# Reading a minibinder's interface with RecX

A phenylalanine flanked by two lysines marked this site on the regulatory protein RecX from Flavobacteriales, a surface rich in basic and aromatic side chains. All structures and outcomes below are computed predictions, and none was checked by experiment.

Target sequence: MKKNTLSYDEIKSKAQSYCAYQERCHMEVENKLRSYSTSKEEIDNIIYELIKNNYLNETRFAQAFSRGKFKFKNWGKMRIKMELEKRKVSKKNIELGMNEINEEDYKKKLDELFQKCINKFQKYDKQQMKKKIFDYLNYRGWEYDKIFNKLNEL

Starting binder: MTKRERVVELAELLEAAAGGDEPDRERIRQVARALQKALIEADADDDDDDYTSPAEKLYQQADRLDSIAGYIGVSAERLRRVVRRARELADQL

Structure prediction before any mutation:
Amino acid sequence: MKKNTLSYDEIKSKAQSYCAYQERCHMEVENKLRSYSTSKEEIDNIIYELIKNNYLNETRFAQAFSRGKFKFKNWGKMRIKMELEKRKVSKKNIELGMNEINEEDYKKKLDELFQKCINKFQKYDKQQMKKKIFDYLNYRGWEYDKIFNKLNEL
Amino acid sequence: MTKRERVVELAELLEAAAGGDEPDRERIRQVARALQKALIEADADDDDDDYTSPAEKLYQQADRLDSIAGYIGVSAERLRRVVRRARELADQL
């Protein structure tokens, strides 16, 4: 018998540690459990217990994800929403997550990023600089109208 | 002191606050908040891909500590585990 075969209790313990180590969405936990060749019935039971015992909470995940991506990766709300949707987070939990980003901080971050982009791309002529700034911000999920308004200030 | 050196210093202070017989939970929160700020200031030009760098992972642990350290229901053992992870991540910077 291979030493790598895990019992149900060992798998459950590993899942608890996985959630304790970092906030997780349901999809992440399901994928981790499948990597142990866990049956669908066992996966469902373990996820139920993780939720019941508050190891796993989709709202907490969405909130932590939104705060971190906004504050650290400078993502706008469109990309945060899209990435939470890809992780199958519910529409309600996405709303609760993005509500962690207050509107004043959102406007202030765009202003700061815009200025950083000007400094970063100042070697280009004005037309190319605007394109570089748009691409940088749009890729990170800042709204087109907000980017366009900033570019019109140049 | 470089911005990176400040991050490492704050991770060391976090480890010290979690040490001893009982973690200093208010100190952990204070240091975790300072660490979050220092990480943002140190990472002025981030990569635009989805890869989660050690610096972003460390930010996530500091964010978690800020959220949980004040709750008495969170055991000292759990707090020390999160702090140990944060220290390991800081060493990767």
């Amino acid at each position: 018998m291979k030493k790598n075969t895990l019992s149900y209790d060992e798998i459950k313990s590993k899942a608890q540690s996985y959630c304790a180590y970092q906030e997780r969405c349901h999809m992440e936990v399901e994928n981790k459990l499948r990597s142990y060749s866990t049956s669908k019935e066992e996966i469902d039971n373990i996820i139920y217990e993780l939720i019941k015992n508050n190891y796993l909470n989709e709202t907490r995940f969405a909130q932590a994800f939104s705060r971190g991506k906004f504050k650290f990766k400078n993502w706008g709300k469109m990309r945060i929403k899209m990435e939470l949707e890809k992780r199958k987070v519910s529409k309600k939990n996405i709303e609760l997550g993005m509500n962690e980003i207050n509107e004043e901080d959102y406007k202030k971050k765009l202003d700061e990023l815009f200025q950083k982009c000007i400094n970063k791309f100042q070697k280009y002529d004005k037309q190319q600089m605007k394109k570089k700034i748009f691409d940088y911000l749009n890729y990170r999920g800042w709204e087109y109208d907000k980017i366009f308004n900033k570019l019109n200030e140049l | 002191m470089t911005k990176r050196e400040r991050v490492v210093e704050l991770a060391e202070l976090l480890e010290a606050a979690a040490g001893g017989d009982e973690p200093d939970r208010e100190r952990i929160r204070q240091v975790a908040r300072a660490l979050q700020k220092a990480l943002i200031e140190a990472d002025a030009d981030d990569d635009d891909d989805d890869y989660t760098s050690p610096a972003e992972k460390l930010y996530q642990q500091a964010d978690r500590l800020d959220s949980i350290a004040g709750y008495i229901g969170v055991s000292a053992e759990r707090l020390r585990r999160v702090v140990r992870r944060a220290r390991e991540l800081a060493d990767q910077l």

Helix 3 of the starting binder ran across RecX Phe72, Arg67 and Glu23. The acidic loop before it faced RecX Arg79 and Arg140, while helix 4 reached RecX Tyr21. Each mutant was made from, and compared with, the best design so far, called the incumbent. Residues belong to the binder unless marked as the target's or RecX's.

## Helix 3 and the acidic loop

Changing methionine 1 to glutamine and aspartate 63 to glutamate gave a large predicted loss. Asp63 had formed a salt bridge with RecX Arg67, whereas Met1 had no stable contact. The mutant could not be placed reliably, so the contacts did not reveal which mutation was responsible.

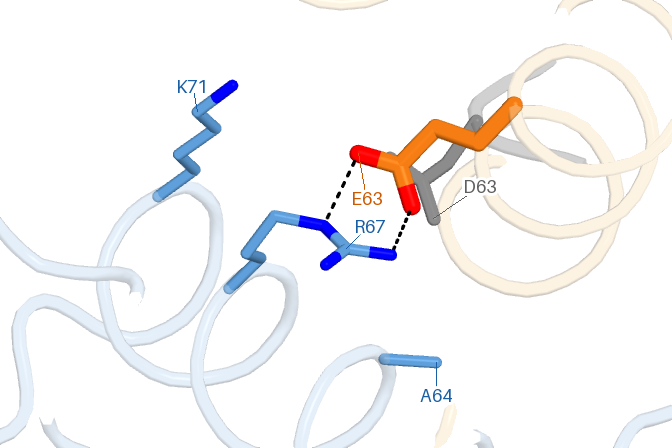
Aspartate 63 to glutamate, with the old side chain gray, the new one orange, and target Ala64, Arg67 and Lys71 blue. Here and below, any dashes link polar atoms that lie close in one sampled model; the discussion ignores those that don't recur across predictions.

With valine 7 to isoleucine and alanine 44 to glutamate, computed binding went down. Val7 had made no lasting contact, and Ala44 only grazed RecX Lys116. No dependable pose emerged, and such sparse contacts left the loss unexplained.

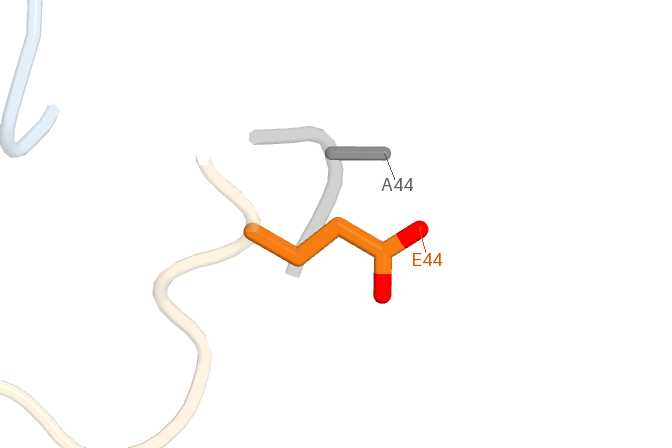
Alanine 44 to glutamate, overlaid on the earlier pose, with no target residue near enough to draw.

The mutant pairing aspartate 46 to serine with aspartate 48 to serine was inferior by the score. Asp48 had rested against RecX Tyr139 and formed a salt bridge with RecX Arg140, while Asp46 only brushed the surface. Removing two negative charges beside a basic patch may have weakened the attraction, though the new pose was uncertain.

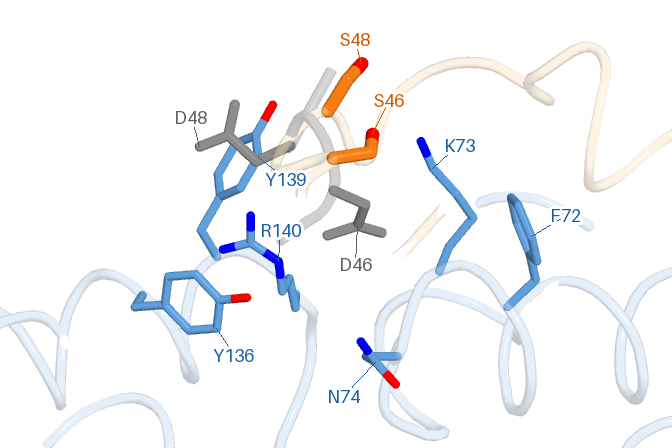
Aspartates 46 and 48 to serine, overlaid on the earlier pose near target Lys73, Tyr139 and Arg140.

Glutamine 60 to threonine plus serine 67 to glutamate left computed binding about level. Both positions lost their glancing contacts, and the binder shifted. Glu56 gained a salt bridge to RecX Lys73. Arg64 gave up its bonds to RecX Cys19, Ala20 and Glu23 and settled against the like-charged RecX Arg67. The starting design remained the incumbent.

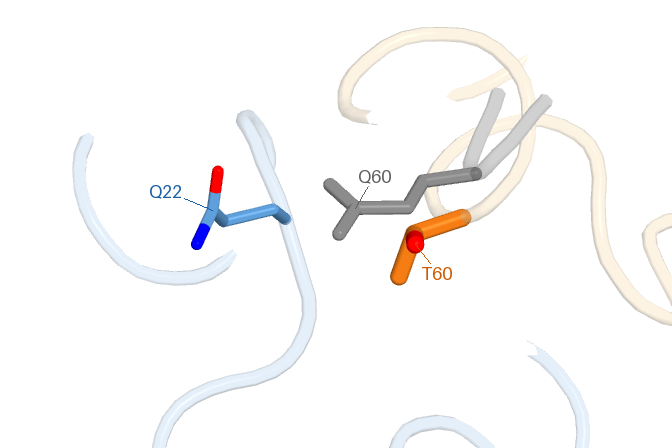
Glutamine 60 to threonine beside target Gln22.

## Around RecX Tyr21 and Phe72

On mutating arginine 85 to tyrosine, the modelled interface deteriorated sharply. Arg85 had lain against RecX Tyr21 and hydrogen-bonded to it. The mutant had no convincing pose, but a bulky, rigid ring may have fitted poorly there.

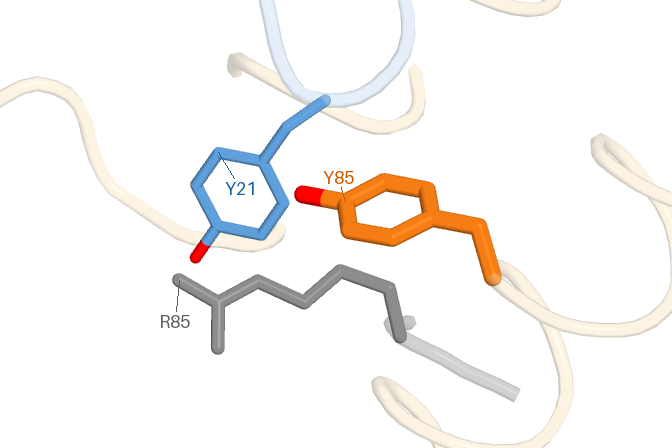
Arginine 85 to tyrosine beside target Tyr21.

Glutamine 61 to arginine, together with glutamate 88 to aspartate, was far inferior by the score. Gln61 had hydrogen-bonded to the backbone of RecX Tyr21, while Glu88 had no regular partner on the target. The longer, charged arginine perhaps could not reproduce that bond, but the pose was unresolved and neither mutation was tested alone.

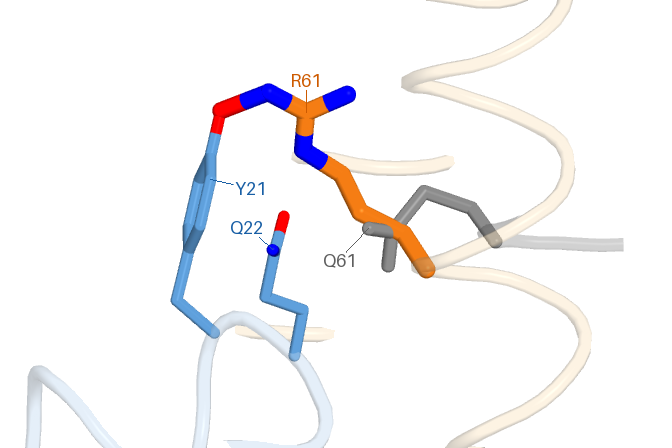
Glutamine 61 to arginine near target Tyr21 and Gln22.

Aspartate 43 to serine with tyrosine 59 to methionine brought a predicted loss. Both original residues had touched RecX Phe72, and Tyr59 also covered RecX Gly68 and Lys71. Glycine leaves room for a flat ring to lie against a helix, so losing the tyrosine was a plausible cause, although no trustworthy pose supported this.

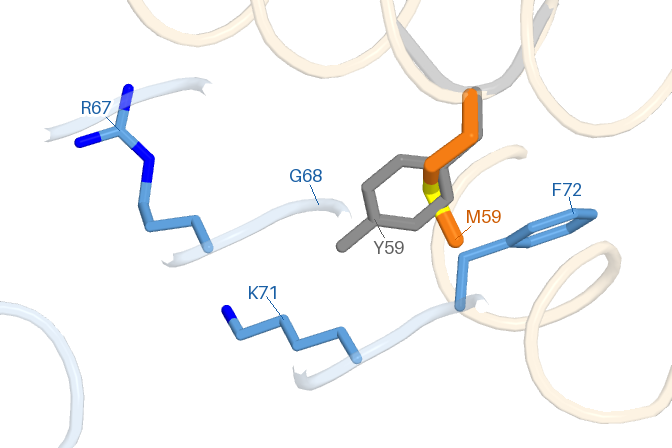
Tyrosine 59 to methionine, overlaid on the earlier pose by target Gly68, Lys71 and Phe72.

## The loop facing RecX Tyr139 and Arg140

Aspartate 48 to tyrosine made little difference by the score and was not kept. The tyrosine did not engage the target, so the packing and salt bridge at RecX Arg140 disappeared, while Glu56 gained packing against RecX Lys69. That salt bridge appeared dispensable in this design.

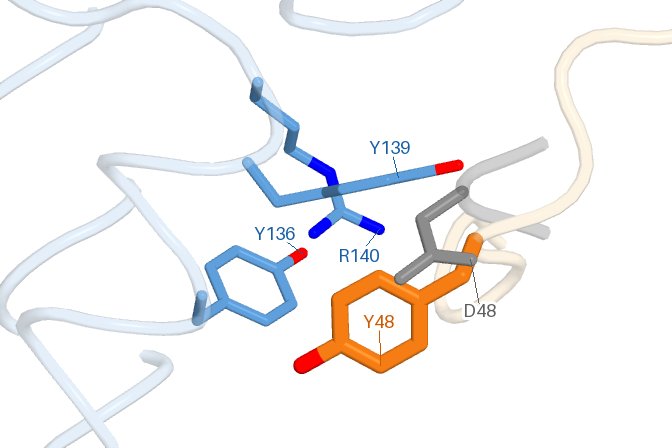
Aspartate 48 to tyrosine near target Tyr136, Tyr139 and Arg140.

After aspartate 49 to proline, computed binding went up markedly, and this mutant became the incumbent. Asp49 had only skimmed the target. Pro49 nestled against RecX Tyr139 and Arg140 and made a backbone hydrogen bond to RecX Trp75, while Asp50 gained packing and a hydrogen bond with RecX Tyr139. Proline restricts the backbone and offers a small nonpolar ring, so it probably both shaped the loop and filled the space beside those side chains.

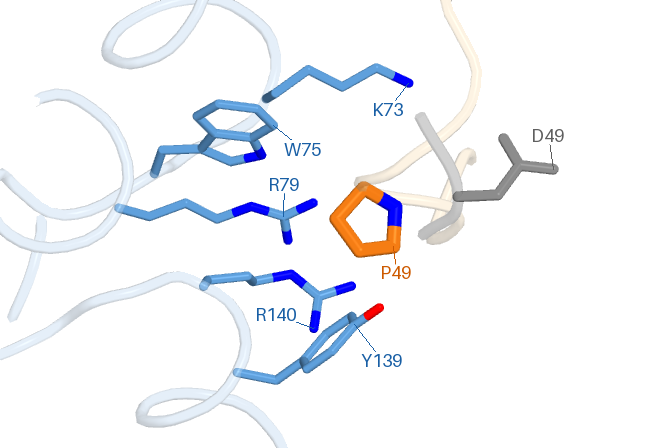
Aspartate 49 to proline, with the old binder overlaid on the new pose near target Trp75, Tyr139 and Arg140.

Combining aspartate 48 to glutamine with proline 49 to tryptophan produced a large predicted loss. In the incumbent, Asp48 had made a backbone hydrogen bond to RecX Lys73, next to the proline's contacts. The mutant could not be positioned with confidence. Tryptophan may have been too large and lacked proline's backbone restraint, though Gln48 could have contributed.

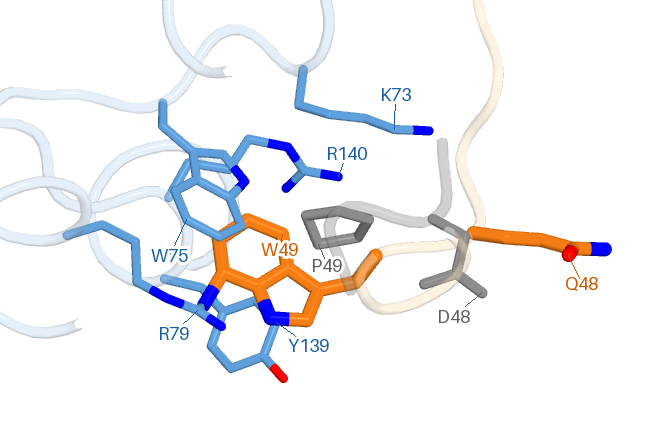
Aspartate 48 to glutamine and proline 49 to tryptophan near target Lys73, Trp75, Tyr139 and Arg140.

Proline 49 to glutamine alone was inferior by the score. Gln49 kept none of the proline's contacts. The salt bridges from Asp47 to RecX Lys120 and from Asp50 to RecX Arg79 also broke, although Asp48 regained its bridge to RecX Arg140. These wider changes suggested that proline had organized its neighbors.

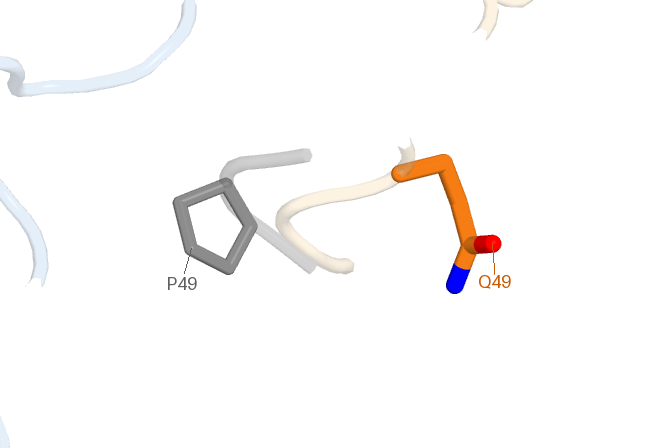
Proline 49 to glutamine, with the old binder overlaid on the new pose and no target residue close enough to show.

## The helix face over RecX Gly68 and the adjoining loop

With alanine 42 to tyrosine and glutamine 60 to tyrosine, the modelled interface improved, and both were carried forward. Position 42 had no persistent contact before or after. Tyr60 lay against RecX Gly68, whereas the incumbent's Gln60 had been disengaged. A second ring over the glycine was the likelier source of the gain, but it was not isolated here.

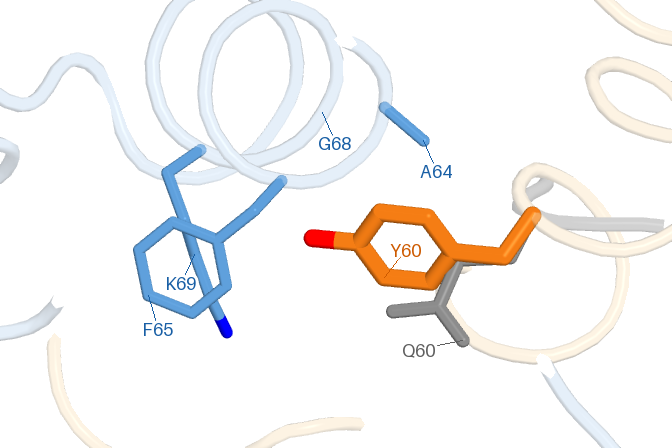
Glutamine 60 to tyrosine beside target Ala64, Phe65, Gly68 and Lys69.

Tyrosine 59 to histidine sent computed binding down. His59 still met RecX Phe72 but no longer reached RecX Gly68, and Arg64 lost its packing against RecX Glu23. The smaller, more polar ring apparently could not span the patch.

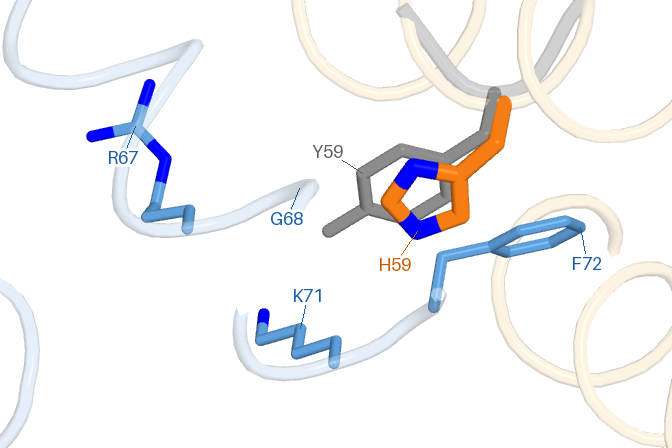
Tyrosine 59 to histidine near target Gly68, Lys71 and Phe72.

Changing tyrosine 60 to glutamine and aspartate 63 to glutamate resulted in a predicted loss. Glu63 preserved the salt bridge to RecX Arg67, but Gln60 made only fleeting contacts. Neither position 59 nor 60 now covered RecX Gly68, and Glu56 let go of RecX Lys73. This pointed toward the missing ring, without excluding a cost from the longer acid.

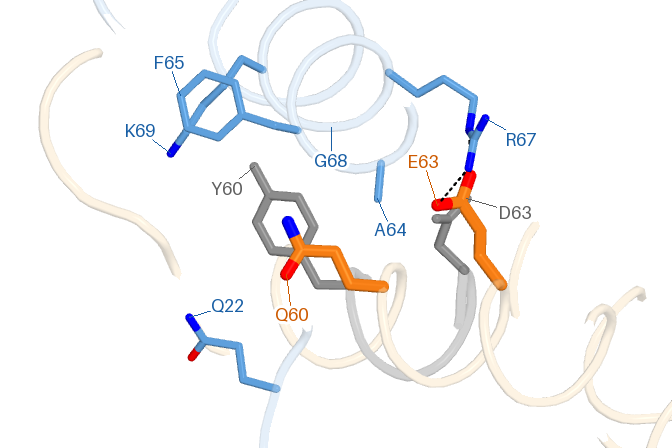
Tyrosine 60 to glutamine and aspartate 63 to glutamate near target Gln22, Ala64, Arg67 and Gly68.

When aspartate 47 to tyrosine was paired with tyrosine 59 to asparagine, the modelled interface deteriorated greatly. Asp47 had formed salt bridges with RecX Lys116, Lys120 and Arg140 and a hydrogen bond with RecX Tyr136. Uncharged Tyr47 held none of these, and Asn59 kept RecX Phe72 but lost RecX Gly68. The binder shifted, and Pro49 lost its hold on RecX Trp75 and Arg140. Both mutations plausibly contributed.

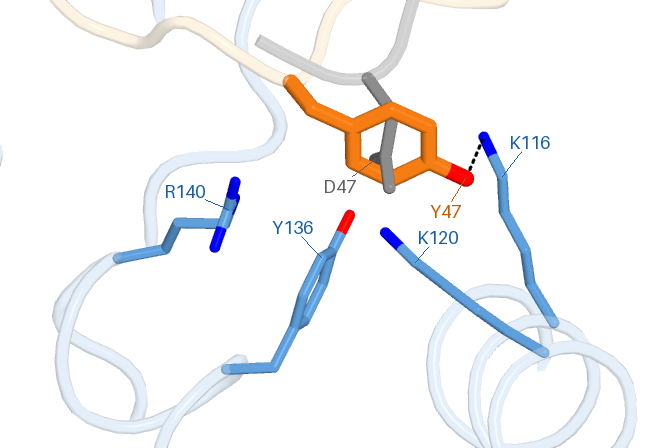
Aspartate 47 to tyrosine among target Lys116, Lys120, Tyr136 and Arg140.

## The edges of the interface

Arginine 85 to valine left computed binding essentially unchanged, so the incumbent stayed. Valine retained packing against RecX Tyr21 without the hydrogen bond. Alongside the earlier tyrosine mutant, this suggested that fit mattered more here than charge or hydrogen bonding.

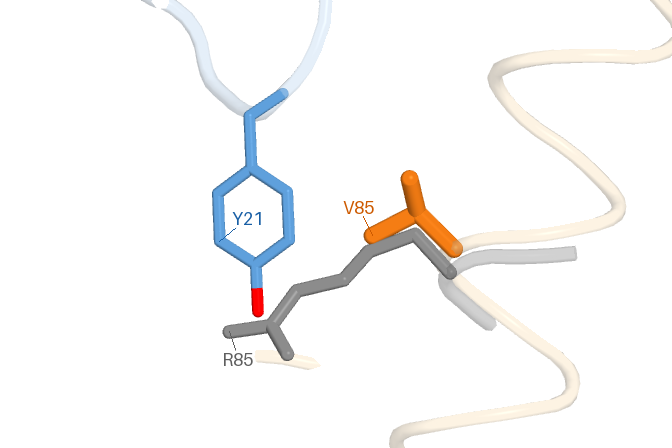
Arginine 85 to valine beside target Tyr21.

The mutant carrying aspartate 43 to alanine and isoleucine 68 to phenylalanine was superior by the score and became the incumbent. Ala43 maintained the contact with RecX Phe72, and Phe68 reached RecX Arg60, which Ile68 had not engaged. Meanwhile, Ile40 lost touch with RecX Phe72, and Arg64 lost a hydrogen bond to the backbone of RecX Tyr21. A methyl group may suit an aromatic neighbor better than a carboxylate does, and a phenyl ring can lie along an arginine, but the two effects were not separated.

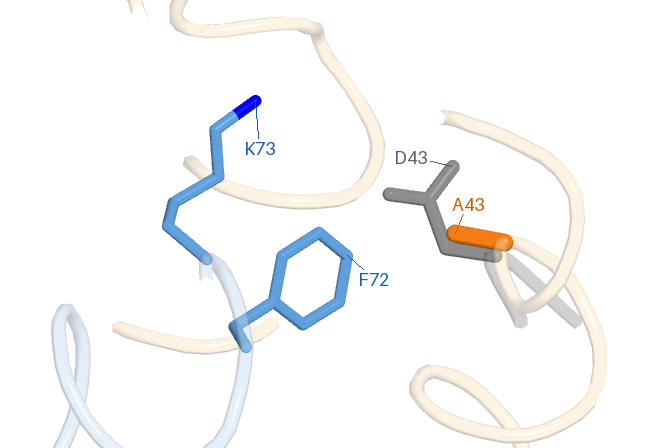
Aspartate 43 to alanine beside target Phe72 and Lys73.

## The whole interface

That mutant was the best overall, far superior to the start by the score, with a confidently modelled interface. It carried Tyr42, Ala43, Pro49, Tyr60 and Phe68.

Final binder: MTKRERVVELAELLEAAAGGDEPDRERIRQVARALQKALIEYAADDDDPDYTSPAEKLYYQADRLDSFAGYIGVSAERLRRVVRRARELADQL

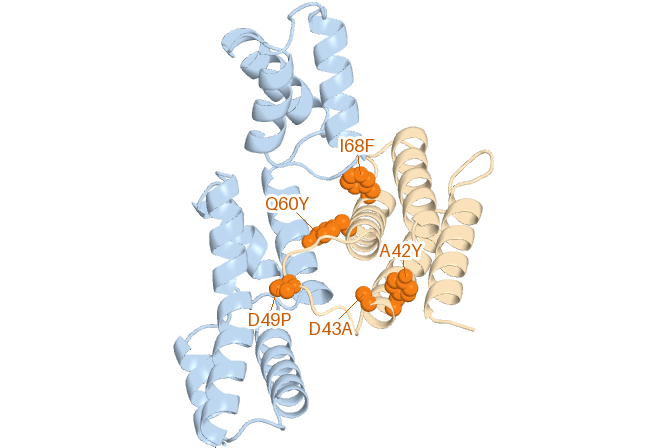
The final complex, with the target pale blue, the binder pale orange and side chains differing from the start as orange spheres.

In the loop, the predictions favored proline at 49 against RecX Tyr139 and Arg140, with acids at 47 and 50 to meet the target's basic residues. On helix 3, they favored tyrosines at 59 and 60 over the RecX Gly68 and Phe72 patch. Around these, the best design kept acidic Glu56 and Asp63 opposite RecX Lys69, Lys73 and Arg67, basic Arg64 opposite RecX Glu23, and neutral Gln61 at the backbone of RecX Tyr21. A small nonpolar residue at 43 and an aromatic one at 68 were favored as a pair, and position 85 accepted arginine or valine.

The clearest things to avoid, according to the models, were replacing Pro49, shrinking Tyr59 and placing tyrosine at 85. Arginine at 61, glutamate at 63, and removing Asp47 or both Asp46 and Asp48 also accompanied predicted losses, though only in double mutants.